# A minibinder against the bacterial glycine cleavage system H protein

The starting design was a 94-residue minibinder that laid its β-sheet across strands and loops of the target, a bacterial glycine cleavage system H protein. All structures and binding effects described here were predicted by computation rather than measured.

Target sequence: MAVVNGCNIPEDLLYDVDAEANAFTWAKDNGDGTFTIGLTSVATAMAGRLVAYTPKKVGKSVERRKSVATIESGKWVGPVPSPLSGEIVEINESLKGNPALVNDDPYGAGWIAKIKPSNPDEVGQLLKGQSAIDALTKVINEKGIKCG

Starting binder sequence: EIKYPKDATEKDKKLAEKIVKLIKEELKKAFKGIEEEELESGVEIEFRKDGDNVFIRYSAEDLPVFAKYDKKTGDLQIIIDQDIIVFVPLGKLQ

Co-folded model of the target and the binder:
Amino acid sequence: MAVVNGCNIPEDLLYDVDAEANAFTWAKDNGDGTFTIGLTSVATAMAGRLVAYTPKKVGKSVERRKSVATIESGKWVGPVPSPLSGEIVEINESLKGNPALVNDDPYGAGWIAKIKPSNPDEVGQLLKGQSAIDALTKVINEKGIKCG
Amino acid sequence: EIKYPKDATEKDKKLAEKIVKLIKEELKKAFKGIEEEELESGVEIEFRKDGDNVFIRYSAEDLPVFAKYDKKTGDLQIIIDQDIIVFVPLGKLQ
């Protein structure tokens, strides 16, 4: 677990970090051909506390960097861009009644969707290890983000 | 009809109705042949506010629409079907 300016960055996740695409997401290999995806603590610090979560339906296919869900905070409405192209196989029903779980536990209970990838080459485009930490650290420093 | 928070003012309600009308206009542009009745049937509309920002969630079956209106700039952003983003520079709505 790396911590940069109070922001937790788990070291065992894959990351999609691209400021132009507004992409600050993580992916976890579930070991069964699906990936769990969610927002990083960096993304939730920028968005503010969430008040609504509107996922796309299970069975929908999405392209990488297209929306899997729409999130709303007091000051923001926007997409959660998928780190991977694929089919949505599960959504987090717990967020419908408690969207702030995304803020409170972004890497655990606050997960956004589970995707069955349609393009496995995209997994290799995701950042991991020190490269992910460096990319997120650059965003934290450039935007003056503080977590906690 | 539009669901309002308990603290919604008459000014809030008039603004929400104007924004909903604009959402319907943008939907007609995005989906040729759509009838006014289809835009009103089975639709739930929720209004919320935060400071100078006003938000509308327009929920139809399989067609969610989100709008954000910034009272300071007069800018309206509409997100259609979660992927199509339309910016409408309206100026301040009365």

At the centre of the interface, binder residues F55, F66, K68 and I79 gathered around target V77, with F55 also covering the target's G74–W76 loop. Binder R48 and R57 formed salt bridges with target E72. Binder Q82 hydrogen-bonded to target T54 and T70, while binder D62 and D83 paired with target K57 and K56, respectively.

Each trial applied one or more substitutions to the parent, meaning the best design up to that point.

## The polar contacts at target T70 and E72

Trial 1 made Q82H in a binder loop, and the variant was predicted to be far better able to bind the target. Glutamine had hydrogen-bonded to the target's T54 backbone and to T70 while resting against K56. Histidine kept the T70 bond and the K56 contact, but packed against T54 in place of the backbone bond. Elsewhere, binder I79 reached target G78, and binder F66 lost touch with target E72. The flat, rigid ring may have fitted this surface better while still offering a polar group. Q82H was carried forward.

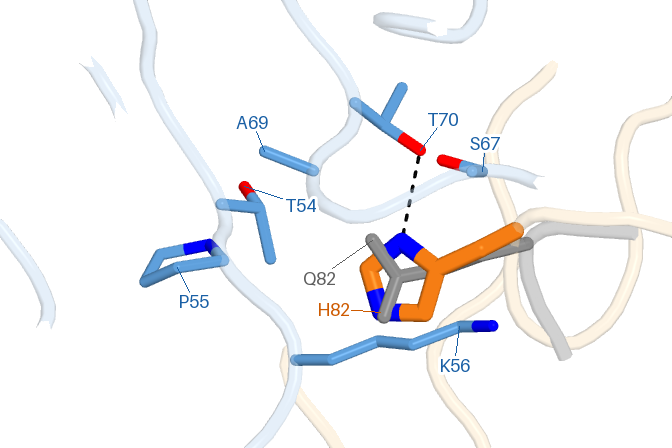
Q82H, with the old side chain in gray, the new in orange, and target residues including T54, K56 and T70 in blue. Dashes in these pictures mark polar contacts in a single prediction; some don't hold up in repeat predictions, and the text doesn't count them.

Trial 2, R57S in the second strand, amounted to a predicted downgrade to binding. Arginine's salt bridge with target E72 disappeared, and the short serine found no lasting partner. Nearby, binder R48 lost its bond to the target S73 backbone, and binder F55 traded target G74 for V51 and E72. A long, positive side chain seemed useful both for reaching E72 and for keeping its neighbours in place. The parent kept R57.

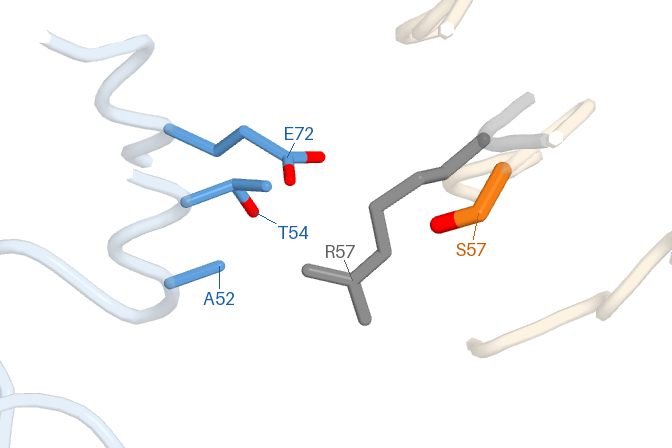
R57S beside target A52, T54 and E72.

## The lysine-rich rim and the adjoining sheet

Trial 3 introduced E61D, whose computed binding was probably indistinguishable from the parent's. This loop glutamate had lain against target K57, whereas aspartate, with the same charge but one methylene fewer, only grazed it. The contact apparently contributed little, and the substitution was not adopted.

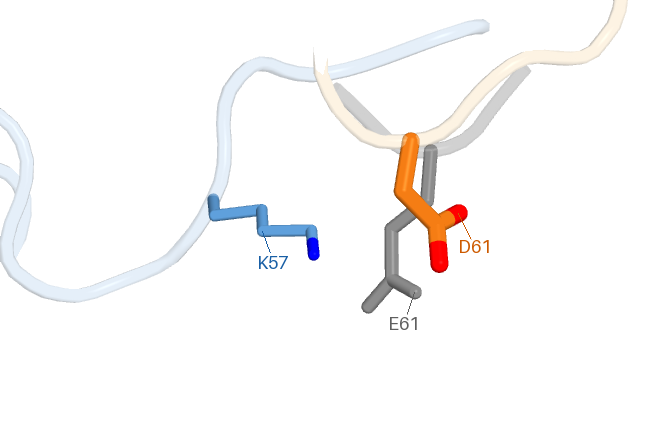
E61D beside target K57.

Trial 4, D83E in the fifth strand, was expected to leave the design less able to bind. Aspartate had formed a salt bridge with target K56, touched K66 and hydrogen-bonded to the S67 backbone. Glutamate preserved all of these and added packing against S67. Binder F66 and H82 also gained contacts, although binder K68 came away from target V77. The contacts did not readily explain the decline; perhaps the longer side chain satisfied the same partners less comfortably. D83 stayed.

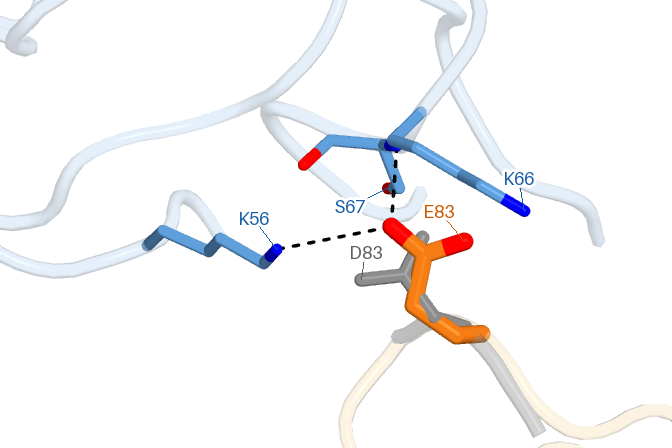
D83E with target K56, K66 and S67.

Trial 5, F66Y in the third strand, counted as a large downgrade in predicted binding. Phenylalanine had packed against target T54, T70 and V77. Tyrosine did likewise, and also touched E72 and hydrogen-bonded to T54. One possible explanation is that placing a hydroxyl in this close-packed spot cost more, through crowding or lost hydration, than the new bond repaid. The parent was unchanged.

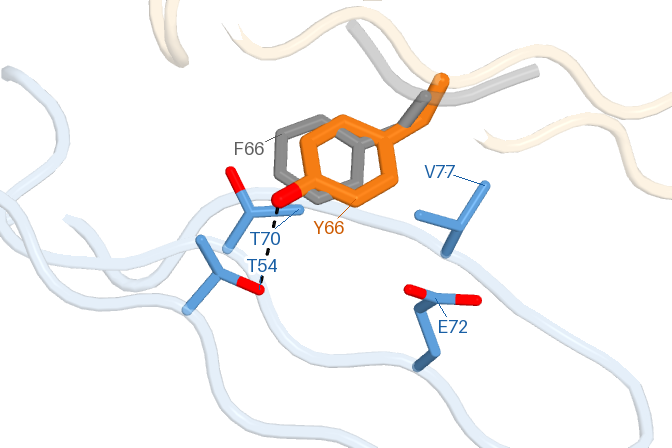
F66Y among target T54, T70, E72 and V77.

Trial 6 made D83N, which by prediction probably bound more loosely than the parent. Asparagine retained the hydrogen bond to the target's S67 backbone but lost the K56 salt bridge and the K66 contact. Because the amide is nearly the same size as aspartate, the comparison suggested that the negative charge itself mattered. The variant was set aside.

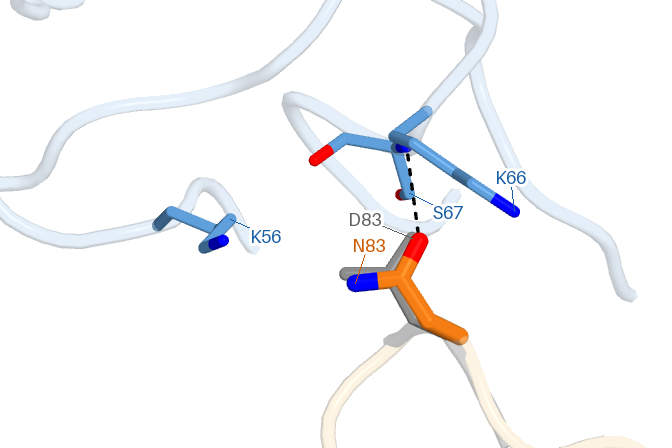
D83N with target K56, K66 and S67.

Trial 7, the loop substitution D81T, left the binder less able to bind in the prediction. Neither side chain did more than brush target K56, but binder D83 lost its contact with target K66. Aspartate may have helped indirectly, by shaping the loop or attracting the target's lysines from a distance. D81 was retained.

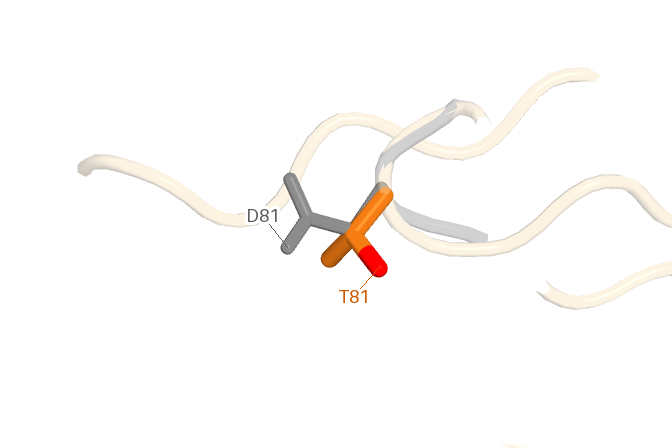
D81T, with no target residue close enough to be drawn.

Trial 8, D83L, was a large computed downgrade to binding. Leucine's side chain could form neither the salt bridge to target K56 nor the hydrogen bond to S67, and it made no stable target contact. New packing by binder F55, P64 and F66 evidently did not compensate, and the variant was discarded. Together, the variants at position 83 implied that charge, hydrogen bonding and length all counted.

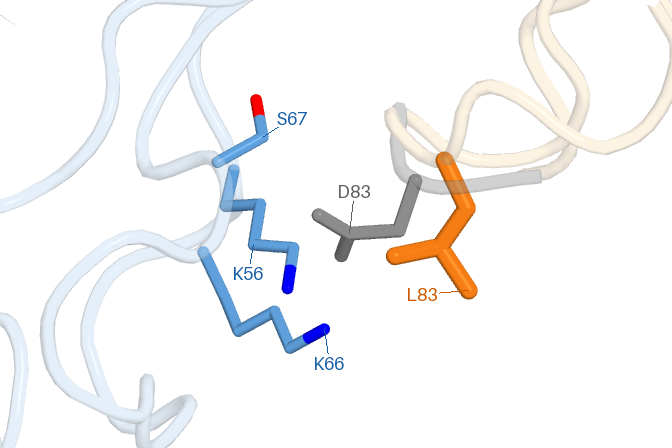
D83L with target K56, K66 and S67.

Trial 9 introduced D62H, with modelled affinity probably level with the parent's. The loop's salt bridge to target K57 gave way to a glancing contact, while binder N53 gained a hydrogen bond to the target G74 backbone. Either the bridge was worth little, as is common for charges exposed to water, or the new bond offset its loss. The parent kept D62.

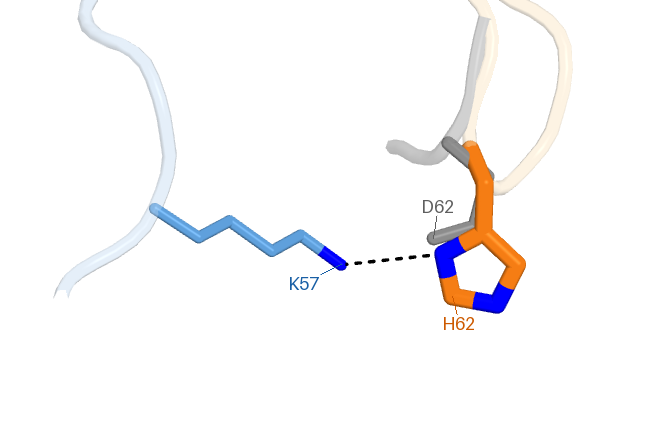
D62H beside target K57.

## Across the binding face and out to the N-terminus

Trial 10 combined N53S+D62E+H82I and was predicted to leave the binder far less able to bind. In the parent, N53 had skimmed target G74 and K75, D62 had paired with target K57, and H82 had hydrogen-bonded to target T70. The variant could not be placed reliably on the target, so its contacts were unknown. Isoleucine's side chain could not have supplied the T70 bond, but no single substitution could be blamed. None was kept.

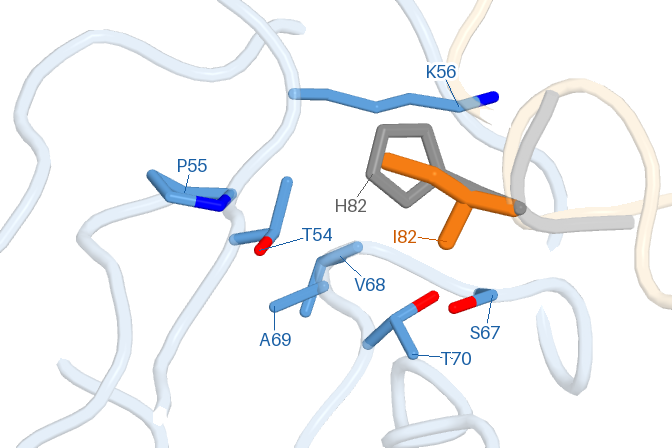
H82I with target residues including T54, K56 and T70.

Trial 11, R57Q+E61W+I79M, represented a steep downgrade in expected binding. It removed a charge that had paired with target E72, put a bulky ring where glutamate had met target K57, and replaced the branched side chain on target V77 and G78 with a flexible one. No dependable bound arrangement emerged. Losing R57 had already been unfavorable in trial 2, but its share here could not be separated. The parent stood.

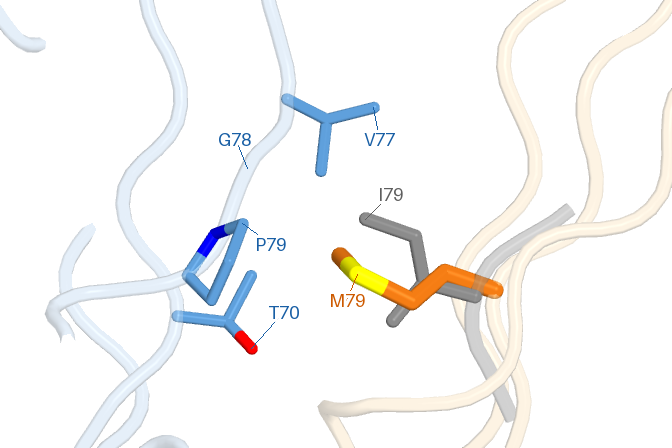
I79M near target T70, V77, G78 and P79.

Trial 12 made E1G, which by computation probably bound more tightly than the parent. Neither glutamate nor glycine at the binder's N-terminus had any lasting contact with the target, so the contacts did not explain the gain. E1G joined Q82H in the parent.

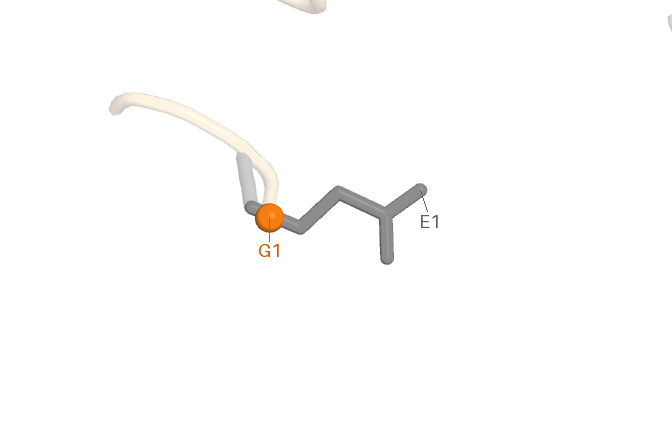
E1G, with no target residue near enough to be shown.

## The patch around target W76 and V77

Trial 13, F66L+H82T+D83E, was expected to leave the design much less able to bind. It replaced the phenyl ring on target T54, T70 and V77, shortened the residue bonded to T70, and lengthened the acid paired with K56. The resulting complex was too uncertain to interpret. D83E had been unfavorable alone, and the loss of both rings may have compounded its effect. The combination was dropped.

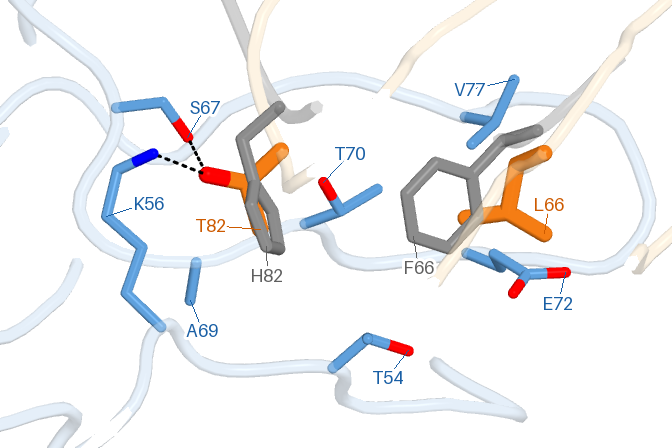
H82T and F66L with target residues including T54, K56, T70 and V77.

Trial 14, F55T+D62E+K68E, came out as a large predicted downgrade. In the parent, F55 had covered target G74 and K75, while K68 had hydrogen-bonded to the target's K75 backbone and leaned on V77. The variant had no well-defined position on the target. Removing an aromatic surface and putting a carboxylate beside a valine were both plausible costs, although neither was tested alone. The parent was retained.

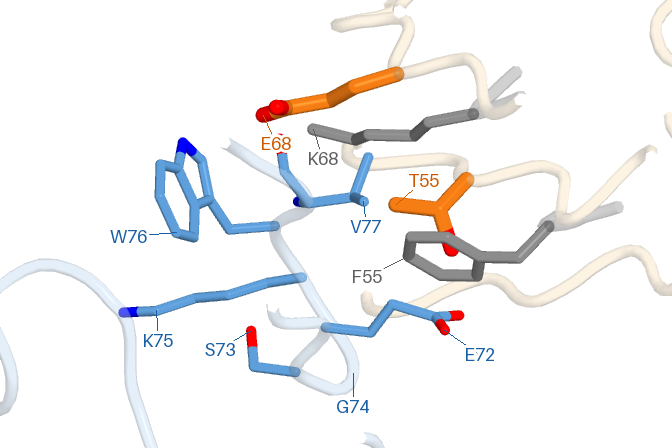
F55T and K68E along the target segment from E72 to V77.

Trial 15 introduced E26N+K68L+Q77M, and modelled binding was probably tighter than the parent's. Leucine at position 68 gave up lysine's bond to the target K75 backbone but packed against both W76 and V77. Binder Q77, in the fourth strand, had scarcely reached target V77, whereas methionine lay against it and against W76. Position 26, in the binder's helix, had no steady target contact before or after. Fuller nonpolar coverage of the tryptophan and valine was the likeliest explanation, though the credit belonged to the set. All three substitutions were carried forward.

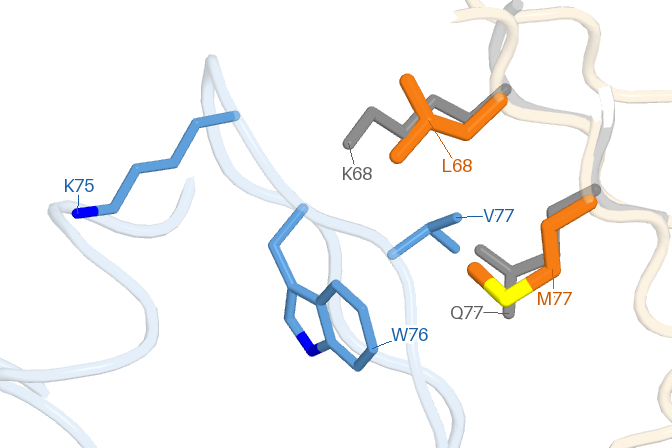
K68L and Q77M with target K75, W76 and V77.

Trial 16, N53E+D62E+F66M, was computed to leave the binder far less able to bind. In this parent, N53 had hydrogen-bonded to the target G74 backbone, D62 had paired with target K57, and F66 had spanned target T54, T70, E72 and V77. No trustworthy complex was obtained for the variant. Methionine may have been a poor replacement for the flat ring, but the glutamates could also have contributed. The set was not adopted.

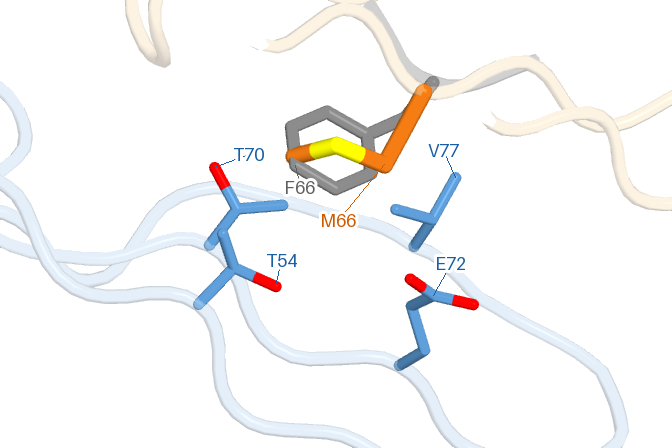
F66M among target T54, T70, E72 and V77.

Trial 17, N53I+D62P+L68Q, was a large downgrade to predicted binding. Isoleucine lost the bond to the target G74 backbone, and proline lost the salt bridge to target K57. Glutamine still touched target V77 and gained a bond to its backbone, but no longer covered W76. Binder I85 also parted from target P79. The new bond apparently could not offset these combined losses, and the parent remained.

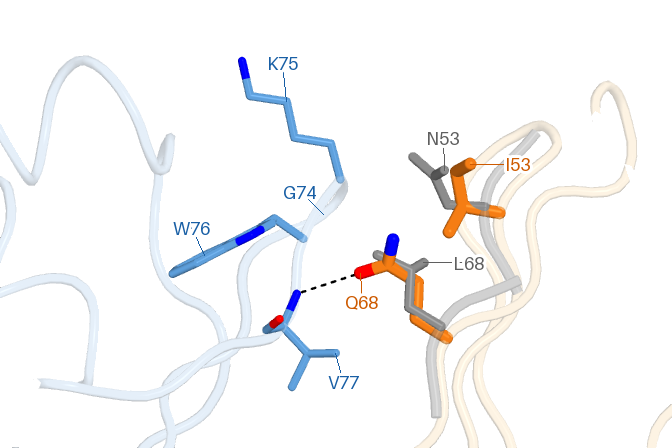
L68Q and N53I with target G74, K75, W76 and V77.

## The interface as a whole

The best design was E1G+E26N+K68L+Q77M+Q82H. It was predicted to bind far better than the starting design, and its interface was modelled with confidence.

Final binder sequence: GIKYPKDATEKDKKLAEKIVKLIKENLKKAFKGIEEEELESGVEIEFRKDGDNVFIRYSAEDLPVFALYDKKTGDLMIIIDHDIIVFVPLGKLQ

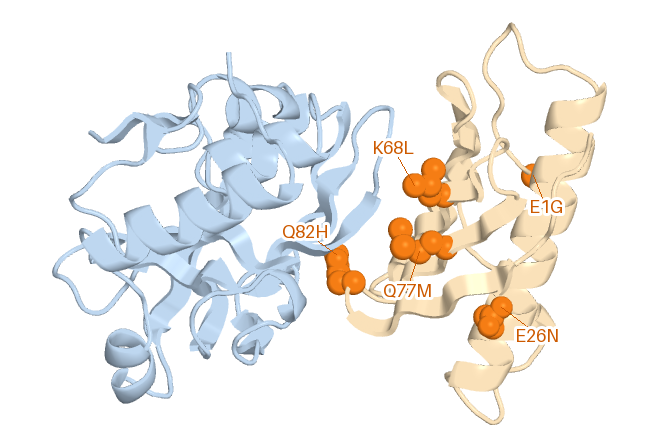
The final complex, with the target in pale blue, the binder in pale orange, and side chains that differ from the start as orange spheres.

Against this target, the predictions favored a nonpolar centre. Binder L68 and M77 covered target W76 and V77, supported by F55 on the target's G74–W76 loop, I79 on V77 and G78, and I85 on P79. Position 66 was best served by phenylalanine, since even an added hydroxyl was strongly disfavored.

Around that centre, the predictions favored closely fitted polar side chains: histidine at 82 against target T54, K56 and T70, arginine at 57 joining R48 at target E72, and aspartate at 83 for target K56 and the S67 backbone. Aspartate was also preferred to threonine at 81. Positions 61 and 62, facing target K57, each tolerated the single substitution tried there.

The changes to avoid, on this computed evidence, were removing the long positive side chain at 57, neutralizing or lengthening the acid at 83, and especially making that position nonpolar. Combinations that removed a ring at 55, 66 or 82, or placed glutamate or glutamine at 68, were also strongly disfavored, although their individual effects remained unresolved.